The target is a methylated-DNA-[protein]-cysteine S-methyltransferase DNA binding domain-containing protein from Candidatus Roizmanbacteria, or possibly one domain of it.

Target sequence: MKNEKEVEKQLLKLLEHIPKGKVTTYKILAEELNINNARFVGKMLHKNERPDMFPCHRVVRSDGSIAEGYAFGGRAAQIVLLKKEGVPFKASRVDISKALCILKHY

Starting minibinder sequence: VEEFERRLREFFRELVAVAGDPEKVEKFRKTRRKKLAEIFSDKSIKERKRKYAKNSGFLIDIMIDALLLEGEEIAEELIRGIVKQARA

Modelled complex:
């Protein structure tokens, strides 16, 4: 079993590869980290101390919806950040078909 | 109303007051990070929330963007979210 600290380090590396204007999902990150629990990904994202370096706001649900609990100001803050970066939306959801970033294995 | 929430809302109102003048907004962005960090250093806020004080520049930028790009109602929703998270 991977220790939690090593998984968190790998998560931060994955976040660095999500470019401005793109997103990934909790499900994709869980798969890349080889864990079965997407909620655990959300928990680890809340530990992020450097949102300027590790863009956790670029993580959304698989249907493009924004979770309520973005660590630095909630859903409103996450939407503002994504829109400023040019992430396409369909109504209240990120347009996943246009915005999804393909992550490499790490 | 808690003193932390009062100070944060006053900080936001100071931003609203200069929002129509880009030069004043930029001065606010550059000069108020320490003030915001002090607000988030209030002892009524749990120690695990120190990340807000350490990221005062990031938070000021979001507040400005929310206000100028989305408007006052969205920016107030952002402030409410920050207050809720700081208390949790």
């Amino acid at each position: 079993m991977k220790n939690e600290k090593e998984v968190e380090k790998q998560l931060l590396k994955l976040l660095e590869h999500i470019p401005k204007g793109k997103v990934t999902t909790y499900k994709i990150l869980a798969e890349e980290l080889n864990i079965n629990n997407a909620r655990f990904v959300g928990k680890m994202l809340h530990k992020n101390e450097r949102p300027d370096m590790f863009p956790c706001h670029r993580v959304v649900r698989s249907d493009g919806s924004i979770a309520e609990g973005y660590a630095f100001g909630g859903r409103a803050a996450q939407i503002v950040l994504l829109k400023k970066e040019g992430v396409p939306f369909k109504a209240s959801r990120v347009d996943i078909s246009k915005a999804l970033c393909i992550l490499k294995h790490y | 109303v808690e003193e932390f929430e009062r100070r944060l809302r006053e900080f936001f109102r100071e931003l609203v007051a200069v929002a129509g003048d880009p030069e004043k907004v930029e001065k606010f962005r550059k000069t108020r990070r320490k003030k915001l960090a002090e607000i988030f250093s209030d002892k009524s806020i749990k120690e695990r929330k120190r990340k807000y004080a350490k990221n005062s520049g990031f938070l000021i930028d979001i507040m400005i963007d929310a206000l100028l790009l989305e408007g006052e109602e969205i920016a107030e929703e952002l402030i409410r979210g920050i207050v809720k998270q700081a208390r949790a």

All structures and binding outcomes here are computer predictions, not measurements.

The first variant changed the binder's Asn55 to Lys and Phe58 to Ala, which presumably made it far inferior at binding to the starting design, the first incumbent. Both residues sat on helix 3. Asn55 had hydrogen-bonded to the backbone of target Glu49 and rested against Pro51 and Phe72, while Phe58 had lain against target Pro51, Phe72 and Leu81. The mutant could not be placed reliably on the target, and the blame could not be divided between the mutations.

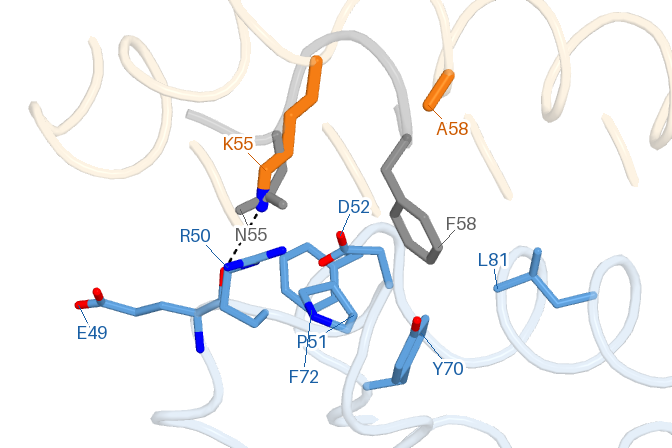
Asn55 to Lys and Phe58 to Ala near target Glu49, Pro51, Phe72 and Leu81, with old side chains in gray, new ones in orange and target residues in blue. Each close-up shows one of several predicted models, with close polar atoms joined by dashes; some don't hold up in repeat predictions, and the text doesn't count them.

The binder's Phe58 to Lys mutant, frankly, looked like a large step backward in predicted binding. Lysine still reached target Pro51 and Phe72, but not Leu81. Nearby, binder Lys51 and Asn55 lost their hydrogen bonds to the target backbone, and Lys51 left Phe72. A flexible, charged side chain was probably a poor substitute for a ring on this hydrophobic patch.

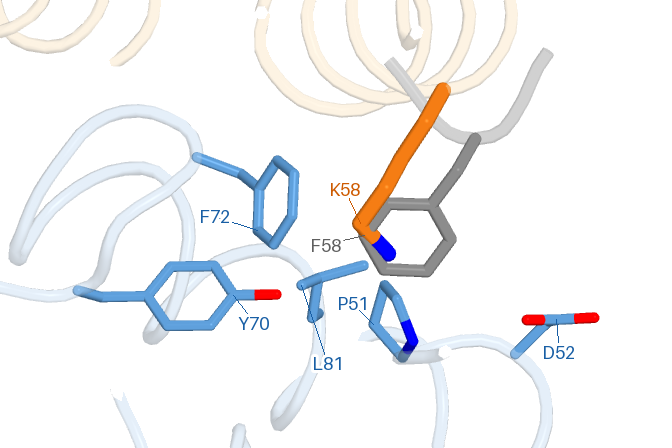
Phe58 to Lys, with target Pro51, Phe72 and Leu81.

The Phe58 to His variant was also built from the incumbent, and it was predicted to be much the weaker binder. Histidine kept the contacts with target Pro51, Phe72 and Leu81 and added a hydrogen bond to Tyr70, while binder Leu78 gained contact with target Gly73. The contacts alone did not explain the loss. One inference is that burying a polar ring cost more than the hydrogen bond repaid.

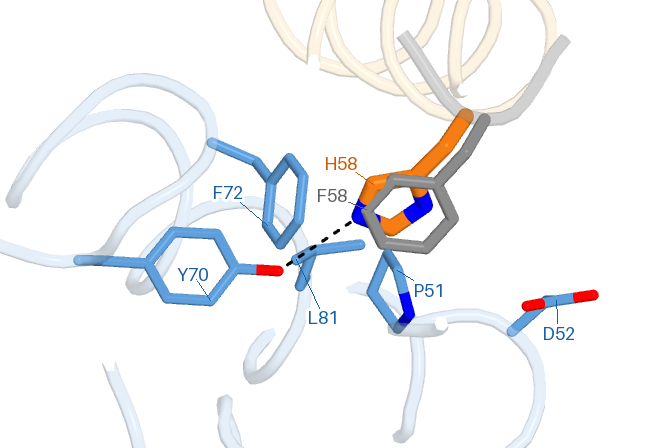
Phe58 to His, with target Pro51, Tyr70, Phe72 and Leu81.

For the variant combining Lys54 to Arg with Val83 to Ile, the computed result was a gain in binding over the incumbent. On helix 3, Lys54 had made no lasting contact with the target, whereas arginine formed a salt bridge with target Glu49. Binder Lys51 also settled against that glutamate. Position 83, on the binder's helix 4, had no persistent target contact before or after. The salt bridge was a tempting explanation, but this pairing could not isolate it. The variant became the incumbent, carrying both mutations forward.

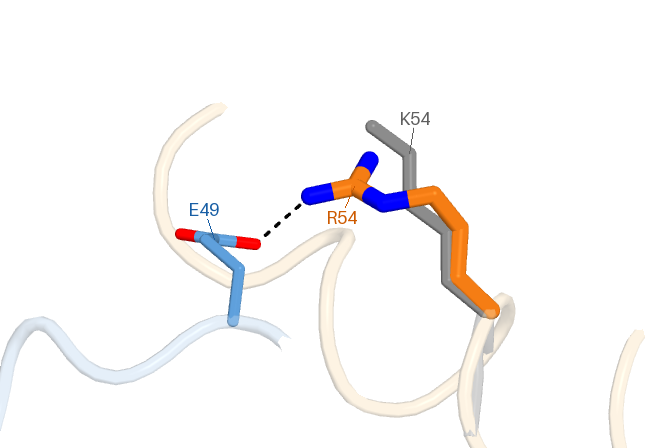
Lys54 to Arg, with target Glu49.

Per the model, binding after Tyr52 to Gly and Leu69 to Ala moved downward from the incumbent's level. At opposite ends of the binder's helix 3 interface, Tyr52 had touched target Phe72 and hydrogen-bonded to the backbone of Ala71, and Leu69 had leaned on target Lys84. Neither small replacement held on to the target. A new hydrogen bond from binder Lys51 to the backbone of target Asn48 evidently did not compensate, and either truncation could have caused the loss.

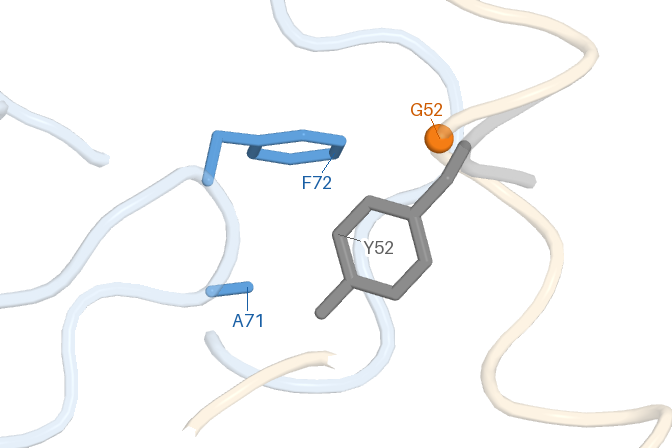
Tyr52 to Gly, with target Ala71 and Phe72.

In terms of binding the target, Gln85 to Asn presumably left the binder on par with the incumbent. From helix 4, glutamine had hydrogen-bonded to the backbone of target Tyr70 and Gly73. The shorter asparagine bonded to the backbone of Tyr70 and Ala71 instead, and stayed in contact with Ala71. This target loop seemed able to accommodate an amide at either length. The incumbent was retained.

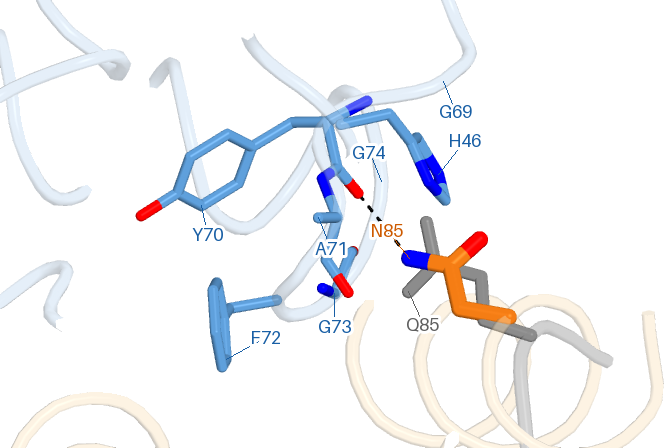
Gln85 to Asn, with target Tyr70, Ala71 and Gly73.

The double mutant Lys51 to Tyr and Glu77 to Leu honestly looked like a wash for predicted binding. Tyrosine at binder position 51 preserved the contacts with target Glu49 and Phe72 but gave up the hydrogen bond to the backbone of His46. On helix 4, leucine only grazed target Ala76, which Glu77 had rested against. Binder Gln85 meanwhile traded its backbone hydrogen bonds for one to target His46, so small losses and gains may have cancelled. Neither mutation was kept.

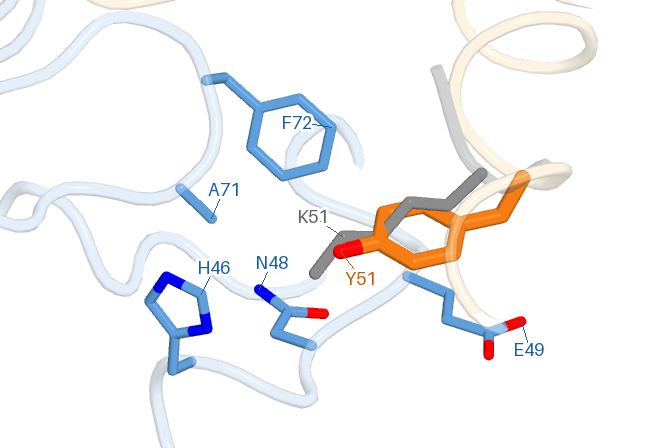
Lys51 to Tyr, with target His46, Glu49 and Phe72.

Next, Phe58 to Val and Glu77 to Lys were built into the incumbent, giving what was expected to be the weaker binder. Phe58 had spanned target Pro51, Asp52, Phe72 and Leu81, but valine reached only Pro51. Binder Lys77 let go of target Ala76, which binder Leu78 now touched, and binder Arg29 came close to the like-charged target Lys84. The drop was milder than with lysine or histidine at 58, perhaps because valine was at least nonpolar, though the second mutation clouded that comparison.

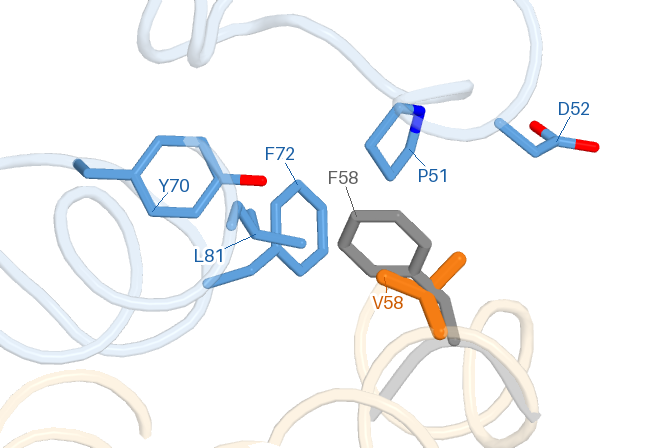
Phe58 to Val, with target Pro51, Asp52, Phe72 and Leu81.

When binding was computed for the Asn55 to Gly variant, the result was a large loss relative to the incumbent. Glycine had no side chain to bond to the backbone of target Glu49 or to lie against Pro51 and Phe72. Its binder neighbors suffered too: Lys51 withdrew from target Glu49 and Phe72, and Tyr52 lost its hydrogen bond to Ala71. Asparagine probably anchored this stretch of the interface, and glycine may also have loosened the helix.

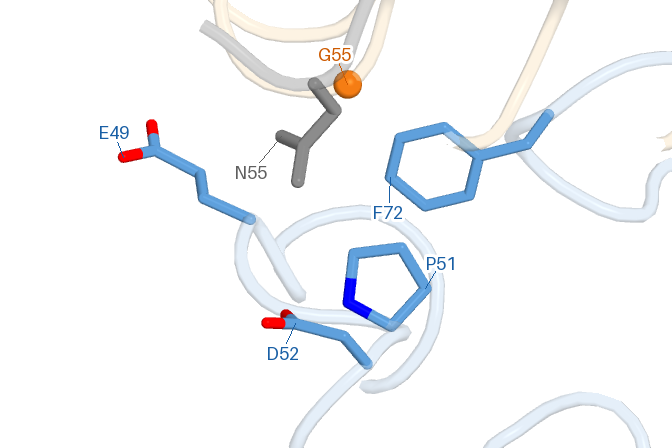
Asn55 to Gly, with target Glu49, Pro51 and Phe72.

According to the model, Arg54 to Val moved binding neither up nor down to any clear degree. Valine at this binder position lost the salt bridge with target Glu49 and found no other partner. The bridge therefore appeared dispensable, as solvent-exposed ion pairs often are, which cautioned against crediting it with the earlier gain. The incumbent kept its arginine.

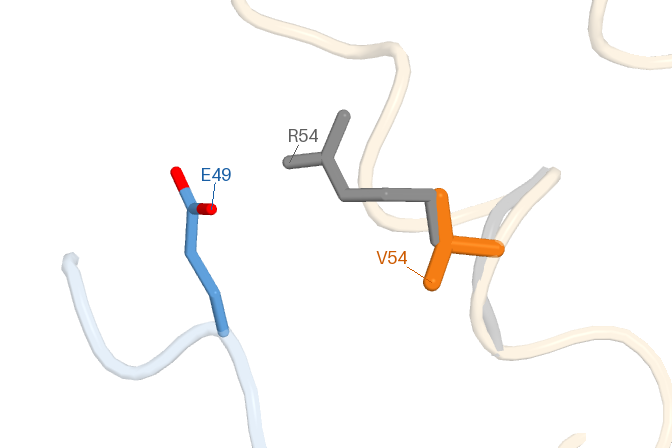
Arg54 to Val, with target Glu49.

Together, Tyr52 to Phe and Asp65 to Asn presumably made a binder about equal to the incumbent in affinity. Phenylalanine still lay against target Phe72 but lacked the hydroxyl to bond to the backbone of Ala71. Farther along helix 3, asparagine still touched target Lys84, though without a salt bridge. Set beside the variant with glycine at 52, this suggested that side-chain bulk at these edges mattered more than the polar bonds. Neither mutation was adopted.

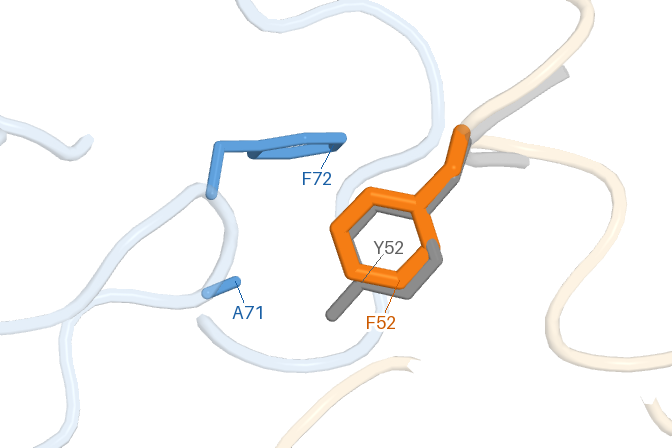
Tyr52 to Phe, with target Ala71 and Phe72.

The Ile74 to Trp mutant looked, in the prediction, like a wash. From the binder's helix 4, isoleucine had only brushed target Ala76 and Val80. Tryptophan lay against both, reached Ile79 and hydrogen-bonded to the backbone of Ala76. Elsewhere, binder Gln85 again exchanged its backbone hydrogen bonds for one to target His46. The contacts did not explain why the broader footprint brought no benefit, and the incumbent stood.

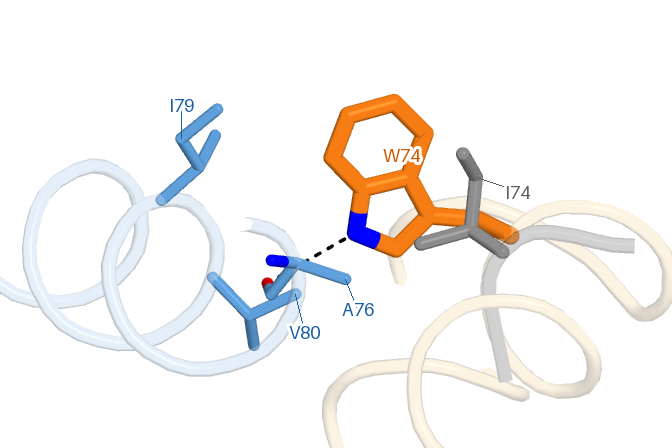
Ile74 to Trp, with target Ala76, Ile79 and Val80.

The Phe58 to Asn variant, made from the incumbent, was modelled as by far the weaker binder. Where the ring had covered target Pro51, Asp52, Phe72 and Leu81, no contacts could be assigned, because the model found no trustworthy arrangement of the complex. Being both smaller and polar, asparagine plausibly combined the drawbacks of valine and histidine at this site.

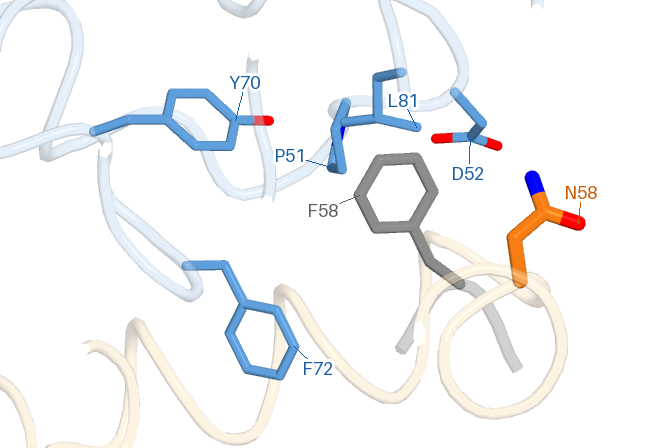
Phe58 to Asn, with target Pro51, Asp52, Phe72 and Leu81.

Binding was then examined for the Leu78 to Val variant, and the prediction was a gain over the incumbent. Leucine, on the binder's helix 4, had touched target Ala77, whereas valine nestled against both Ala76 and Ala77. Binder Glu77 released Ala76, and Gln85 switched from the target backbone to His46. That switch had also appeared in variants that gained nothing, so the likelier explanation was that a shorter side chain let the helix sit more snugly against the alanines. This variant became the incumbent.

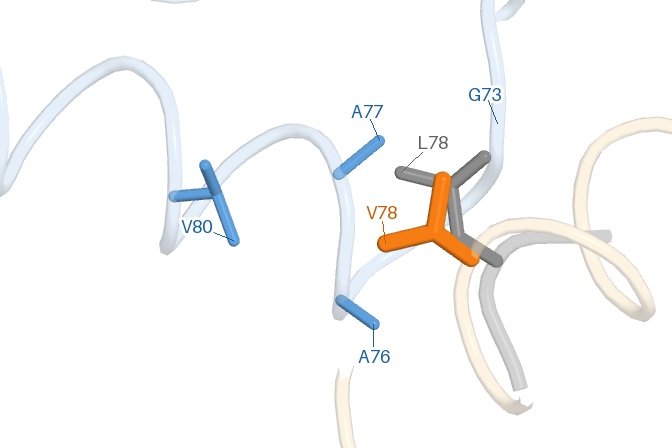
Leu78 to Val, with target Gly73, Ala76 and Ala77.

Per the model, binding after Leu59 to Arg moved sharply downward relative to the incumbent. Like leucine, arginine on the binder's helix 3 touched target Phe72, and it added a hydrogen bond to the backbone of Ala71. However, binder Tyr52 lost its own bond to Ala71, and both Tyr52 and Lys51 left Phe72. The long, charged side chain seemed to disrupt the cluster around that ring, a cost not offset by binder Gln85 regaining its backbone bonds or Ile62 reaching target Val80.

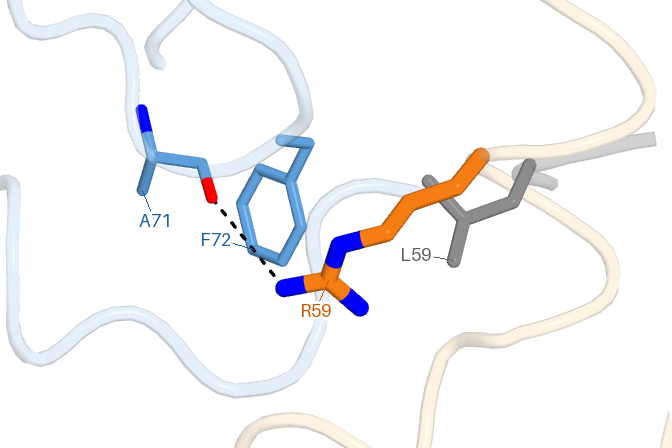
Leu59 to Arg, with target Ala71 and Phe72.

As for Glu70 to Asp, it presumably left binding level with the incumbent's. Glutamate, on the binder's helix 3, had formed a salt bridge with target Lys83, while the shorter aspartate lost it and merely skimmed Val80. Here too a peripheral ion pair appeared to contribute little, and the mutation was not kept.

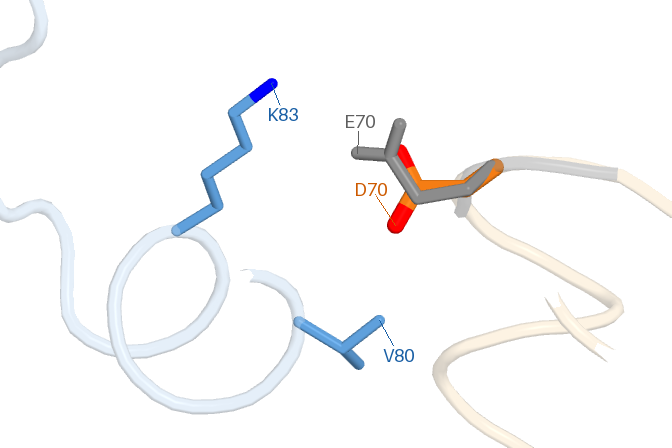
Glu70 to Asp, with target Val80 and Lys83.

The best design overall thus carried Lys54 to Arg, Val83 to Ile and Leu78 to Val. It was predicted to bind far better than the starting design, with a confidently modelled interface.

Final minibinder sequence: VEEFERRLREFFRELVAVAGDPEKVEKFRKTRRKKLAEIFSDKSIKERKRKYARNSGFLIDIMIDALLLEGEEIAEEVIRGIIKQARA

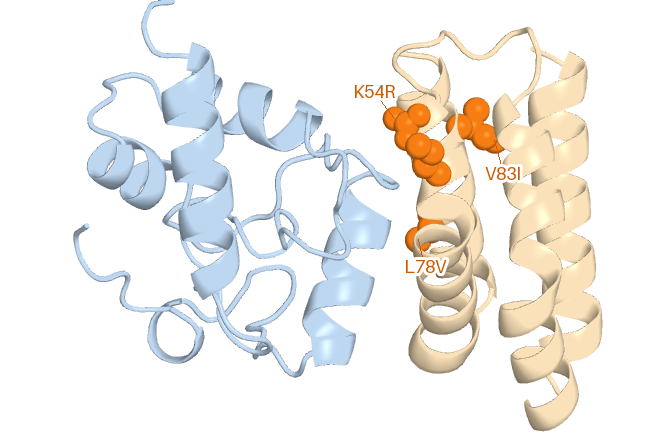
The final complex, with the target in pale blue, the binder in pale orange and the side chains that differ from the start as orange spheres.

The predictions favored a binder whose helix 3 covered the target's hydrophobic patch of Pro51, Phe72 and Leu81. They called for a large nonpolar ring at binder position 58, where every variant lacking phenylalanine fared worse. They also preferred asparagine at 55, bonding to the backbone of target Glu49, and nonpolar leucine at 59, beside target Phe72. An aromatic ring at 52 and leucine at 69 seemed worth keeping, although they were only truncated together. On helix 4, compact valine at 78 suited target Ala76 and Ala77, and either amide served at 85.

The salt bridges from binder positions 54, 65 and 70 could each be lost with little predicted effect, and extra bulk at 74 brought no gain. What the predictions disfavored was charged or polar replacements at 58 and 59, even when they added a hydrogen bond, and stripping away the side chains that surrounded the target's Phe72.